The target is an Adenylyl/Guanylyl and SMODS C-terminal sensor domain-containing protein from Robertmurraya siralis, possibly just one domain of it: MDVRYELYNQTKSTKLTYRTNRKNERLSPKRCSLLFEAVHNVPAPYEIVWKVNNKSDEEQDINDLGHSTKYQYYEGSFHWEGTVYKGIHSMTVRIVKNRNVVAKKEVLVTII

The starting binder is an antibody Fv, made of a heavy and a light variable domain: VH: QVQLQQWGAGLLKPSETLSLTCGVYGESVFRSIWSWVRQPPGKRLEWIGEIFVSRTLKYHPSLKSRVTISLDMSKNQFSLNLTSVTAADTAVYFCARVIQKNGPRFDPWGQGTLVTVSS VL: DIQMTQSPSFVSASVGDRVTITCRASQGILKSLAWYQQKPGKAPKLVIYAASNLHSGVPSRFSGSGSGTEFTLTISSLQPEDFATYYCQHGYGPRSFGQGTKLEIK

Binder residues carry the prefix H: or L: for their chain, target residues have none, and numbering runs sequentially along each chain. All structures here are computed, and the effect of each change is inferred from them rather than measured.

The site includes a stretch where the loop residues Gln72 and Tyr73 lead into the helical Tyr74 and Glu75. Nearby are a loop holding Ala44 and Pro45, another holding Lys12 and Ser13, and strands bearing Tyr8, Leu35, Phe78 and Trp80. At the start, the light chain rests on Ala44, Pro45 and Tyr74, the heavy chain's CDR-H2 covers the strands, and both chains reach Glu75.

In round 1, introducing L:Y92W + L:G93F is predicted to raise binding. In CDR-L3, L:Tyr92 lies against Ala44, Pro45 and Tyr74, and the larger tryptophan keeps all three while adding Tyr46, Gln72 and Tyr73. Position 93 trades a backbone hydrogen bond to Glu75 for a phenyl ring against Tyr74, which also gains a hydrogen bond from H:Glu50. Broad aromatic surfaces plausibly suit this tyrosine-rich patch, though the credit cannot be divided between them. The pair becomes part of the working design.

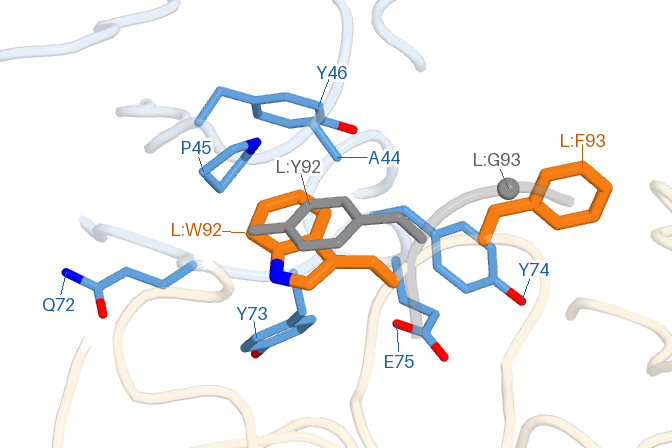
L:Y92W + L:G93F beside Ala44 to Tyr46 and Gln72 to Glu75, with old side chains in gray, new ones in orange and target residues in blue. Each close-up shows one of several predicted models, with close polar atoms joined by dashes; the text goes by what most predictions agree on, which may be fewer bonds.

Round 2 tries H:N102G + L:S32L + L:G91W, and the predicted outcome is a large loss of affinity. All three original residues only graze the stretch from Gln72 to Glu75, and the variant cannot be placed on the target with confidence. Two small light-chain residues become bulky here, so crowding is one possible explanation.

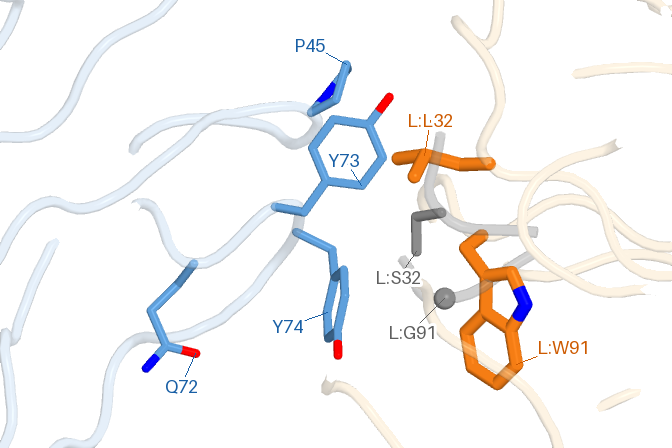
L:S32L + L:G91W near Pro45, Gln72, Tyr73 and Tyr74.

H:R31P + H:I33L, placed in the working design in round 3, leaves predicted binding about where it was. In CDR-H1, the arginine's hydrogen bond to the Thr11 backbone gives way to proline resting on Lys12, while leucine sits against Glu75 just as isoleucine does. It looks like an even trade, and the pair is not kept.

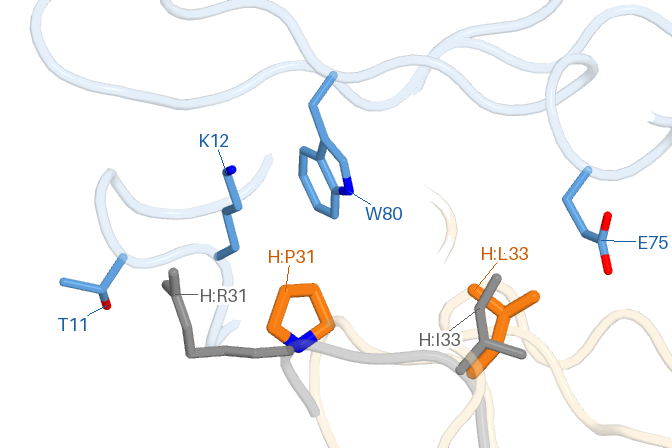
H:R31P + H:I33L with Thr11, Lys12, Glu75 and Trp80.

Introducing H:S54G + L:G91K + L:F93L in round 4 is expected to lower binding sharply. H:Ser54 and L:Gly91 make only glancing contact beforehand, whereas L:Phe93 leans on Tyr74, and afterwards no reliable binding arrangement emerges. Losing the ring could matter, as could putting a long, charged side chain where glycine has none.

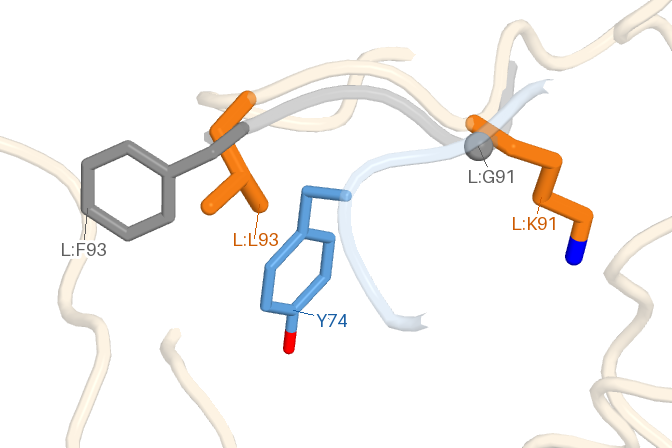
L:F93L + L:G91K next to Tyr74.

For H:F30D + H:T56N in round 5, the prediction is a steep drop in affinity. H:Phe30 in CDR-H1 covers Tyr8, Lys12 and Ser13, and H:Thr56 in CDR-H2 touches Phe78. Both replacements are more polar, and the modelled complex becomes too uncertain to show which one is responsible.

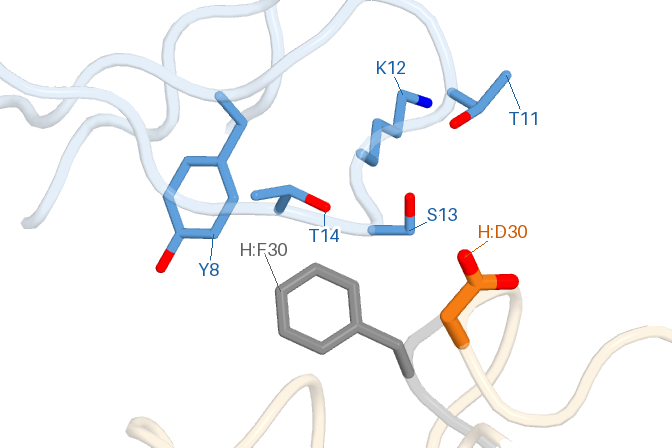
H:F30D with Tyr8 and the stretch from Thr11 to Thr14.

Round 6 places H:F30D + H:R31P + H:I99D in the working design, shifting predicted binding favorably. H:Asp30 gives up the phenylalanine's packing and merely brushes Lys12, while H:Pro31 exchanges the bond to Thr11 for contact with Lys12 and Trp80. Position 99 in CDR-H3 has no consistent target contact before or after, and H:Phe52 slips off Tyr74.

The contacts do not fully explain the gain, though added negative charge near Lys12 may help. Since H:F30D also appears in round 5, its effect evidently cannot be judged apart from the changes that accompany it. All three are carried forward.

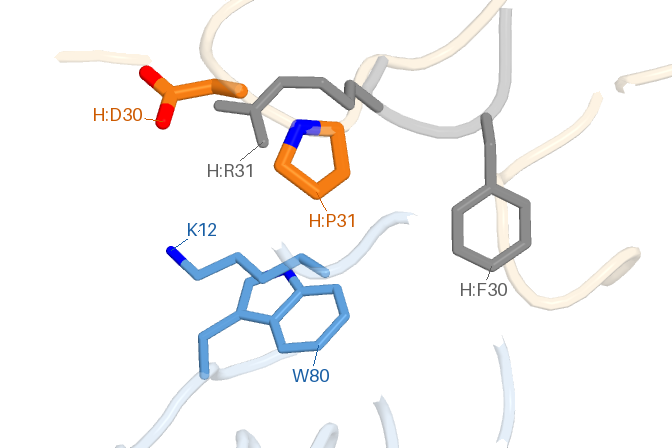
H:F30D + H:R31P by Lys12 and Trp80, with the old binder superimposed on the new pose.

Introducing H:Q100L + H:P104V in round 7 is predicted to weaken binding greatly. These CDR-H3 residues both lie against Tyr73 and Glu75, and H:Gln100 also hydrogen-bonds to Tyr73 through its backbone. Afterwards, leucine holds only Glu75 and valine hardly reaches it. The loop lets go of Tyr73 at both positions, which probably contributes to the loss.

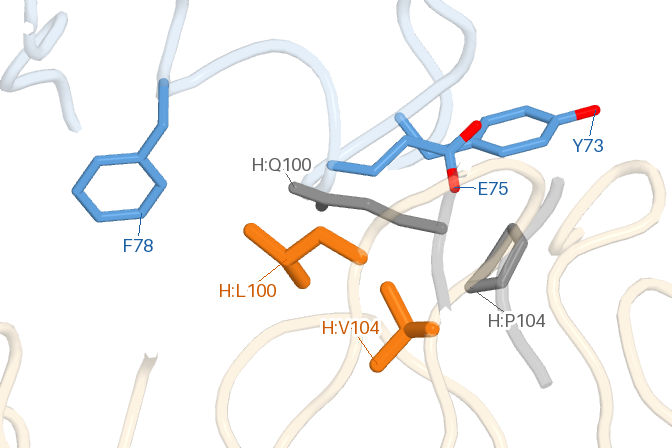
H:Q100L + H:P104V with Tyr73, Glu75 and Phe78.

Round 8 tests H:F52W alone, and the computed result is a loss of affinity. The phenylalanine in CDR-H2 sits on Phe78, and tryptophan keeps that contact while adding Ser77. The contacts offer no clear reason for the decline, but they show that touching more of the target need not help. Phenylalanine stays.

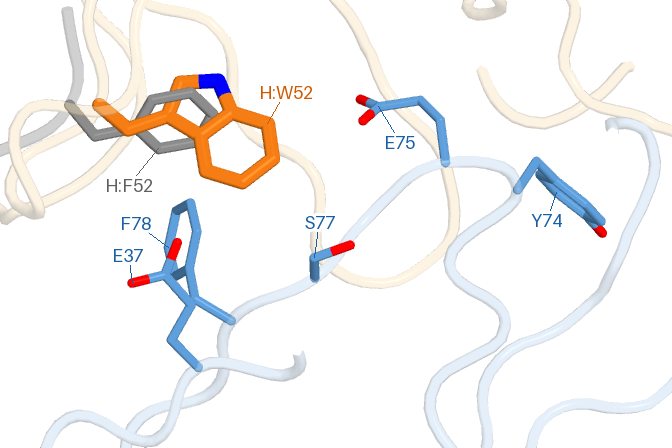
H:F52W among Glu37, Tyr74, Glu75, Ser77 and Phe78.

H:P104N, placed in the working design in round 9, moves predicted binding upward. Proline lies against Tyr73 and Glu75. Asparagine keeps the Tyr73 contact and forms a backbone hydrogen bond to Glu75, plausibly because it has the backbone NH that proline lacks.

The neighbors adjust too: H:Lys101 and L:Lys31 gain backbone hydrogen bonds to Tyr73 and Gln72 respectively, and L:Leu30 reaches Tyr46, although H:Gln100 stops packing against Glu75. The benefit may therefore come from the loops settling together. The change is kept.

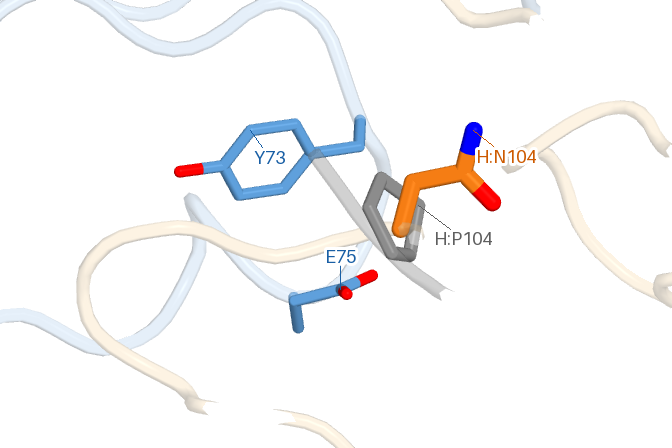
H:P104N beside Tyr73 and Glu75.

Introducing H:G103D + L:G91D in round 10 is expected to cut binding severely. Both glycines hydrogen-bond through their backbones, H:Gly103 to Tyr73 and L:Gly91 to the backbone of Tyr74. With aspartates there, no dependable complex is found. Such close approaches may leave little room for side chains, especially negative ones near Glu75.

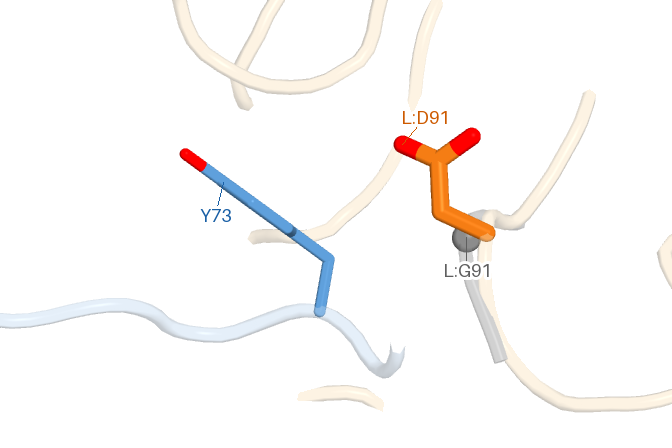
L:G91D near Tyr73, with the variant superimposed on the earlier design's pose.

For H:K58S in round 11, the predicted outcome is a large fall in affinity. This CDR-H2 lysine, which starts out salt-bridged to Glu75, now lies against Tyr74, and with serine the model loses confidence in the placement. One packing contact seems too little to explain so much, so the lysine's positive charge near Glu75 may count along with its length.

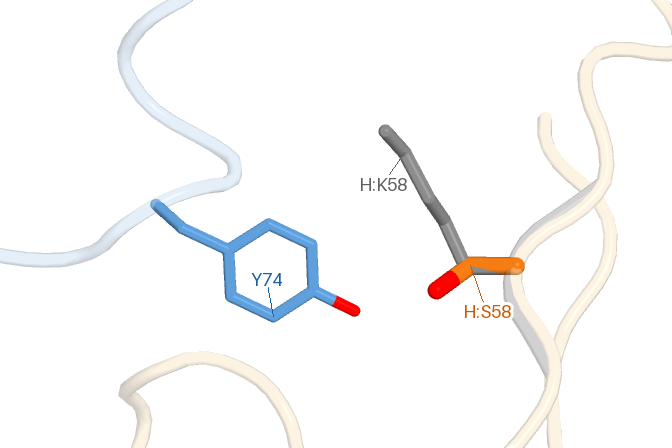
H:K58S near Tyr74, with the variant overlaid on the earlier design's pose.

Round 12 puts L:L30M + L:S32D + L:F93D into the working design, and predicted binding shifts strongly for the worse. In CDR-L1, L:Leu30 covers Pro45, Tyr46 and Gln72, and L:Ser32 hydrogen-bonds to the Gln72 backbone, while L:Phe93 rests on Tyr74. The variant has no trustworthy bound structure. Aspartate can neither donate the serine's hydrogen bond nor supply an aromatic face, so either substitution could be costly.

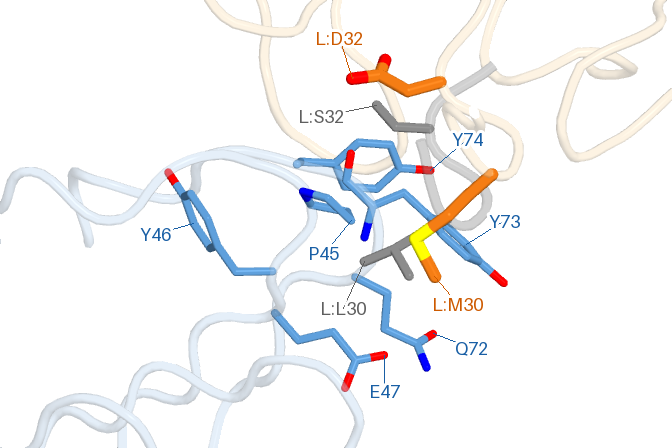
L:L30M + L:S32D with Pro45 to Glu47 and Gln72 to Tyr74.

Introducing H:V53L + L:I29L in round 13 is predicted to strengthen binding. In CDR-H2, the valine's contact with Trp80 is replaced by a leucine skimming Tyr8 and Leu35. In CDR-L1, position 29 stays peripheral, brushing Gln72 as well as Pro45, and elsewhere H:Asn104 stops packing on Tyr73. These contacts do not account for the improvement, which may reflect small adjustments in loop shape. Both leucines join the working design.

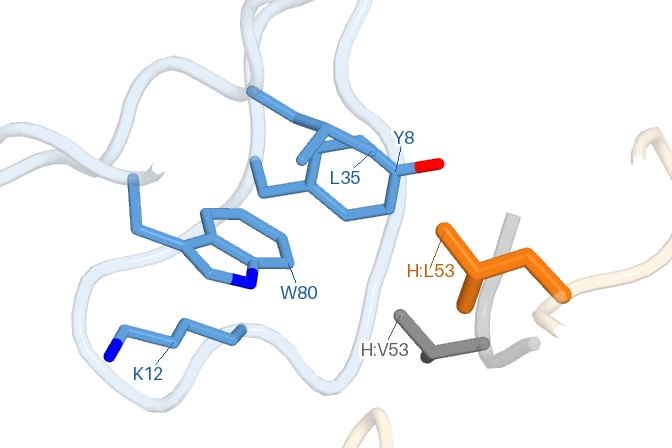
H:V53L with Tyr8, Lys12, Leu35 and Trp80.

For L:R95W in round 14, the computed outcome is a major loss of affinity. This CDR-L3 arginine lies along Tyr74, hydrogen-bonds to it and forms a salt bridge with Glu75. Tryptophan merely rests against Glu75.

L:Trp92 and L:Phe93 pick up contacts with Glu75, but H:Ile33 and H:Gln100 lose theirs, and H:Glu50 loses its bond to Tyr74. The arginine appears to organize a polar network that bulk cannot replace.

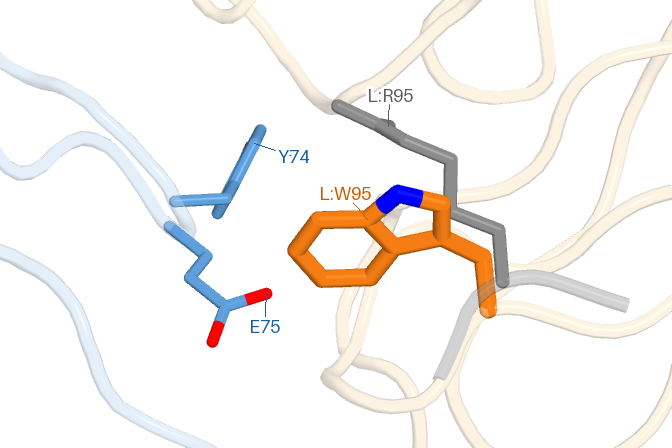
L:R95W facing Tyr74 and Glu75.

H:F52D + H:K58L, placed in the working design in round 15, pushes predicted binding far down. Beforehand, H:Phe52 sits on Phe78 and H:Lys58 just reaches Tyr74, but neither replacement keeps a stable contact. The binder shifts, pulling H:Thr56 off Phe78 and breaking the salt bridges from H:Arg55 to Glu6 and Glu37. CDR-H2 seems to lose its footing, which fits the single changes at both positions in rounds 8 and 11.

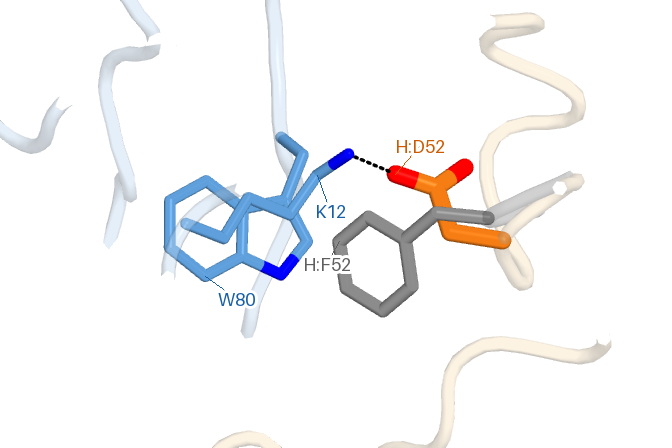
H:F52D with Lys12 and Trp80, the old binder overlaid on the new pose.

Introducing H:K101F + H:G103F in round 16 is expected to reduce binding substantially. H:Lys101 sits close to the like-charged Lys12 but makes a backbone hydrogen bond to Tyr73, and its replacement only skims the surface from Tyr73 to Trp80. Position 103 goes from grazing Tyr73 to pressing on Glu75 and Gly76.

New contacts form, including a hydrogen bond from H:Gln100 to Trp80, but the same H:Ile33, H:Glu50 and H:Gln100 contacts lost in round 14 disappear again. Any relief from charge repulsion is apparently outweighed by that disruption.

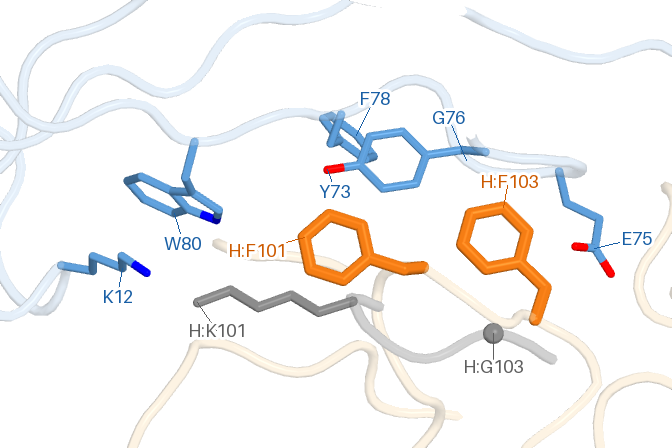
H:K101F + H:G103F among Lys12, Tyr73, Glu75, Gly76, Phe78 and Trp80.

For H:R55Y + L:R95M in round 17, the prediction is a heavy loss of affinity. H:Arg55 in CDR-H2 pairs with Glu6 and Glu37, L:Arg95 holds Tyr74 and Glu75, and neither neutral replacement stays in touch with the target. H:Lys58 takes up a salt bridge to Glu75, evidently without making up the difference. Removing positive charge opposite these glutamates is the likely cause, though the role of H:Arg55 is not isolated.

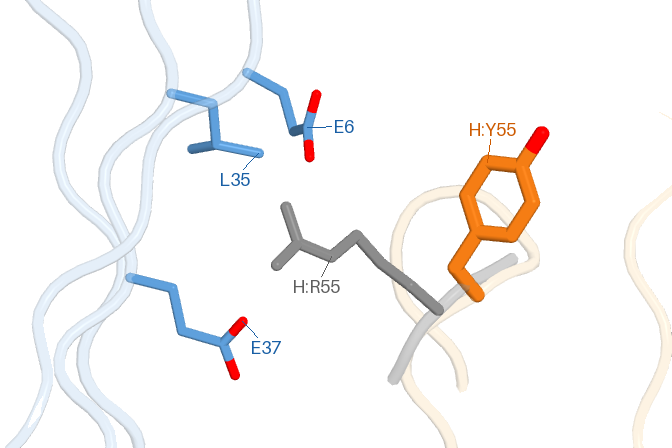
H:R55Y near Glu6, Leu35 and Glu37.

The best design overall is the one from round 13, which has a confidently modelled interface and is predicted to bind far better than the start. It carries H:F30D + H:R31P + H:V53L + H:I99D + H:P104N + L:I29L + L:Y92W + L:G93F.

Its sequence is: VH: QVQLQQWGAGLLKPSETLSLTCGVYGESVDPSIWSWVRQPPGKRLEWIGEIFLSRTLKYHPSLKSRVTISLDMSKNQFSLNLTSVTAADTAVYFCARVDQKNGNRFDPWGQGTLVTVSS VL: DIQMTQSPSFVSASVGDRVTITCRASQGLLKSLAWYQQKPGKAPKLVIYAASNLHSGVPSRFSGSGSGTEFTLTISSLQPEDFATYYCQHGWFPRSFGQGTKLEIK

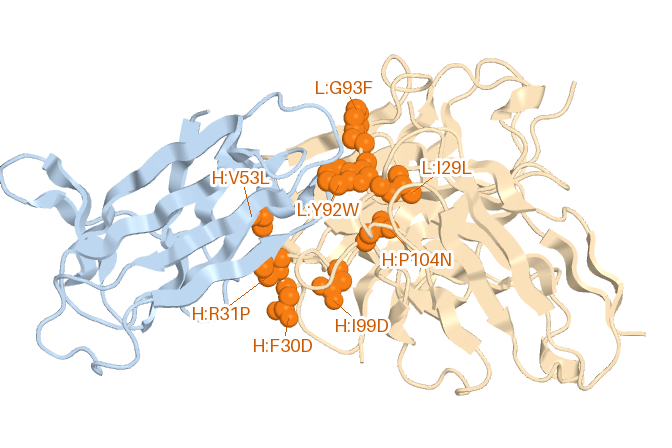
The whole final complex, with the target in pale blue, the binder in pale orange and side chains that differ from the start as orange spheres.

The predictions favor a binder centered on Gln72 to Glu75. On the light chain, that means tryptophan at L:92 spanning this stretch and the Ala44 to Tyr46 loop, with leucine at L:30 beside it and phenylalanine at L:93 against Tyr74. Arginine at L:95 engages both Tyr74 and Glu75, supported by H:Glu50 and H:Ile33. In CDR-H3 they favor hydrogen bonding, with glutamine at H:100, the backbone of H:101 within reach of Tyr73, and asparagine over proline at H:104. In CDR-H2 they favor phenylalanine at H:52 on Phe78, lysine at H:58 and probably arginine at H:55 facing Glu6 and Glu37.

They disfavor removing those positive charges or enlarging H:Phe52. Every variant that replaces the glycine at L:91 or H:103 also fares badly, though always alongside other changes, so both are best left small. This target appears to reward aromatic bulk on its tyrosine-rich patch, provided the polar network around Tyr74 and Glu75 stays intact.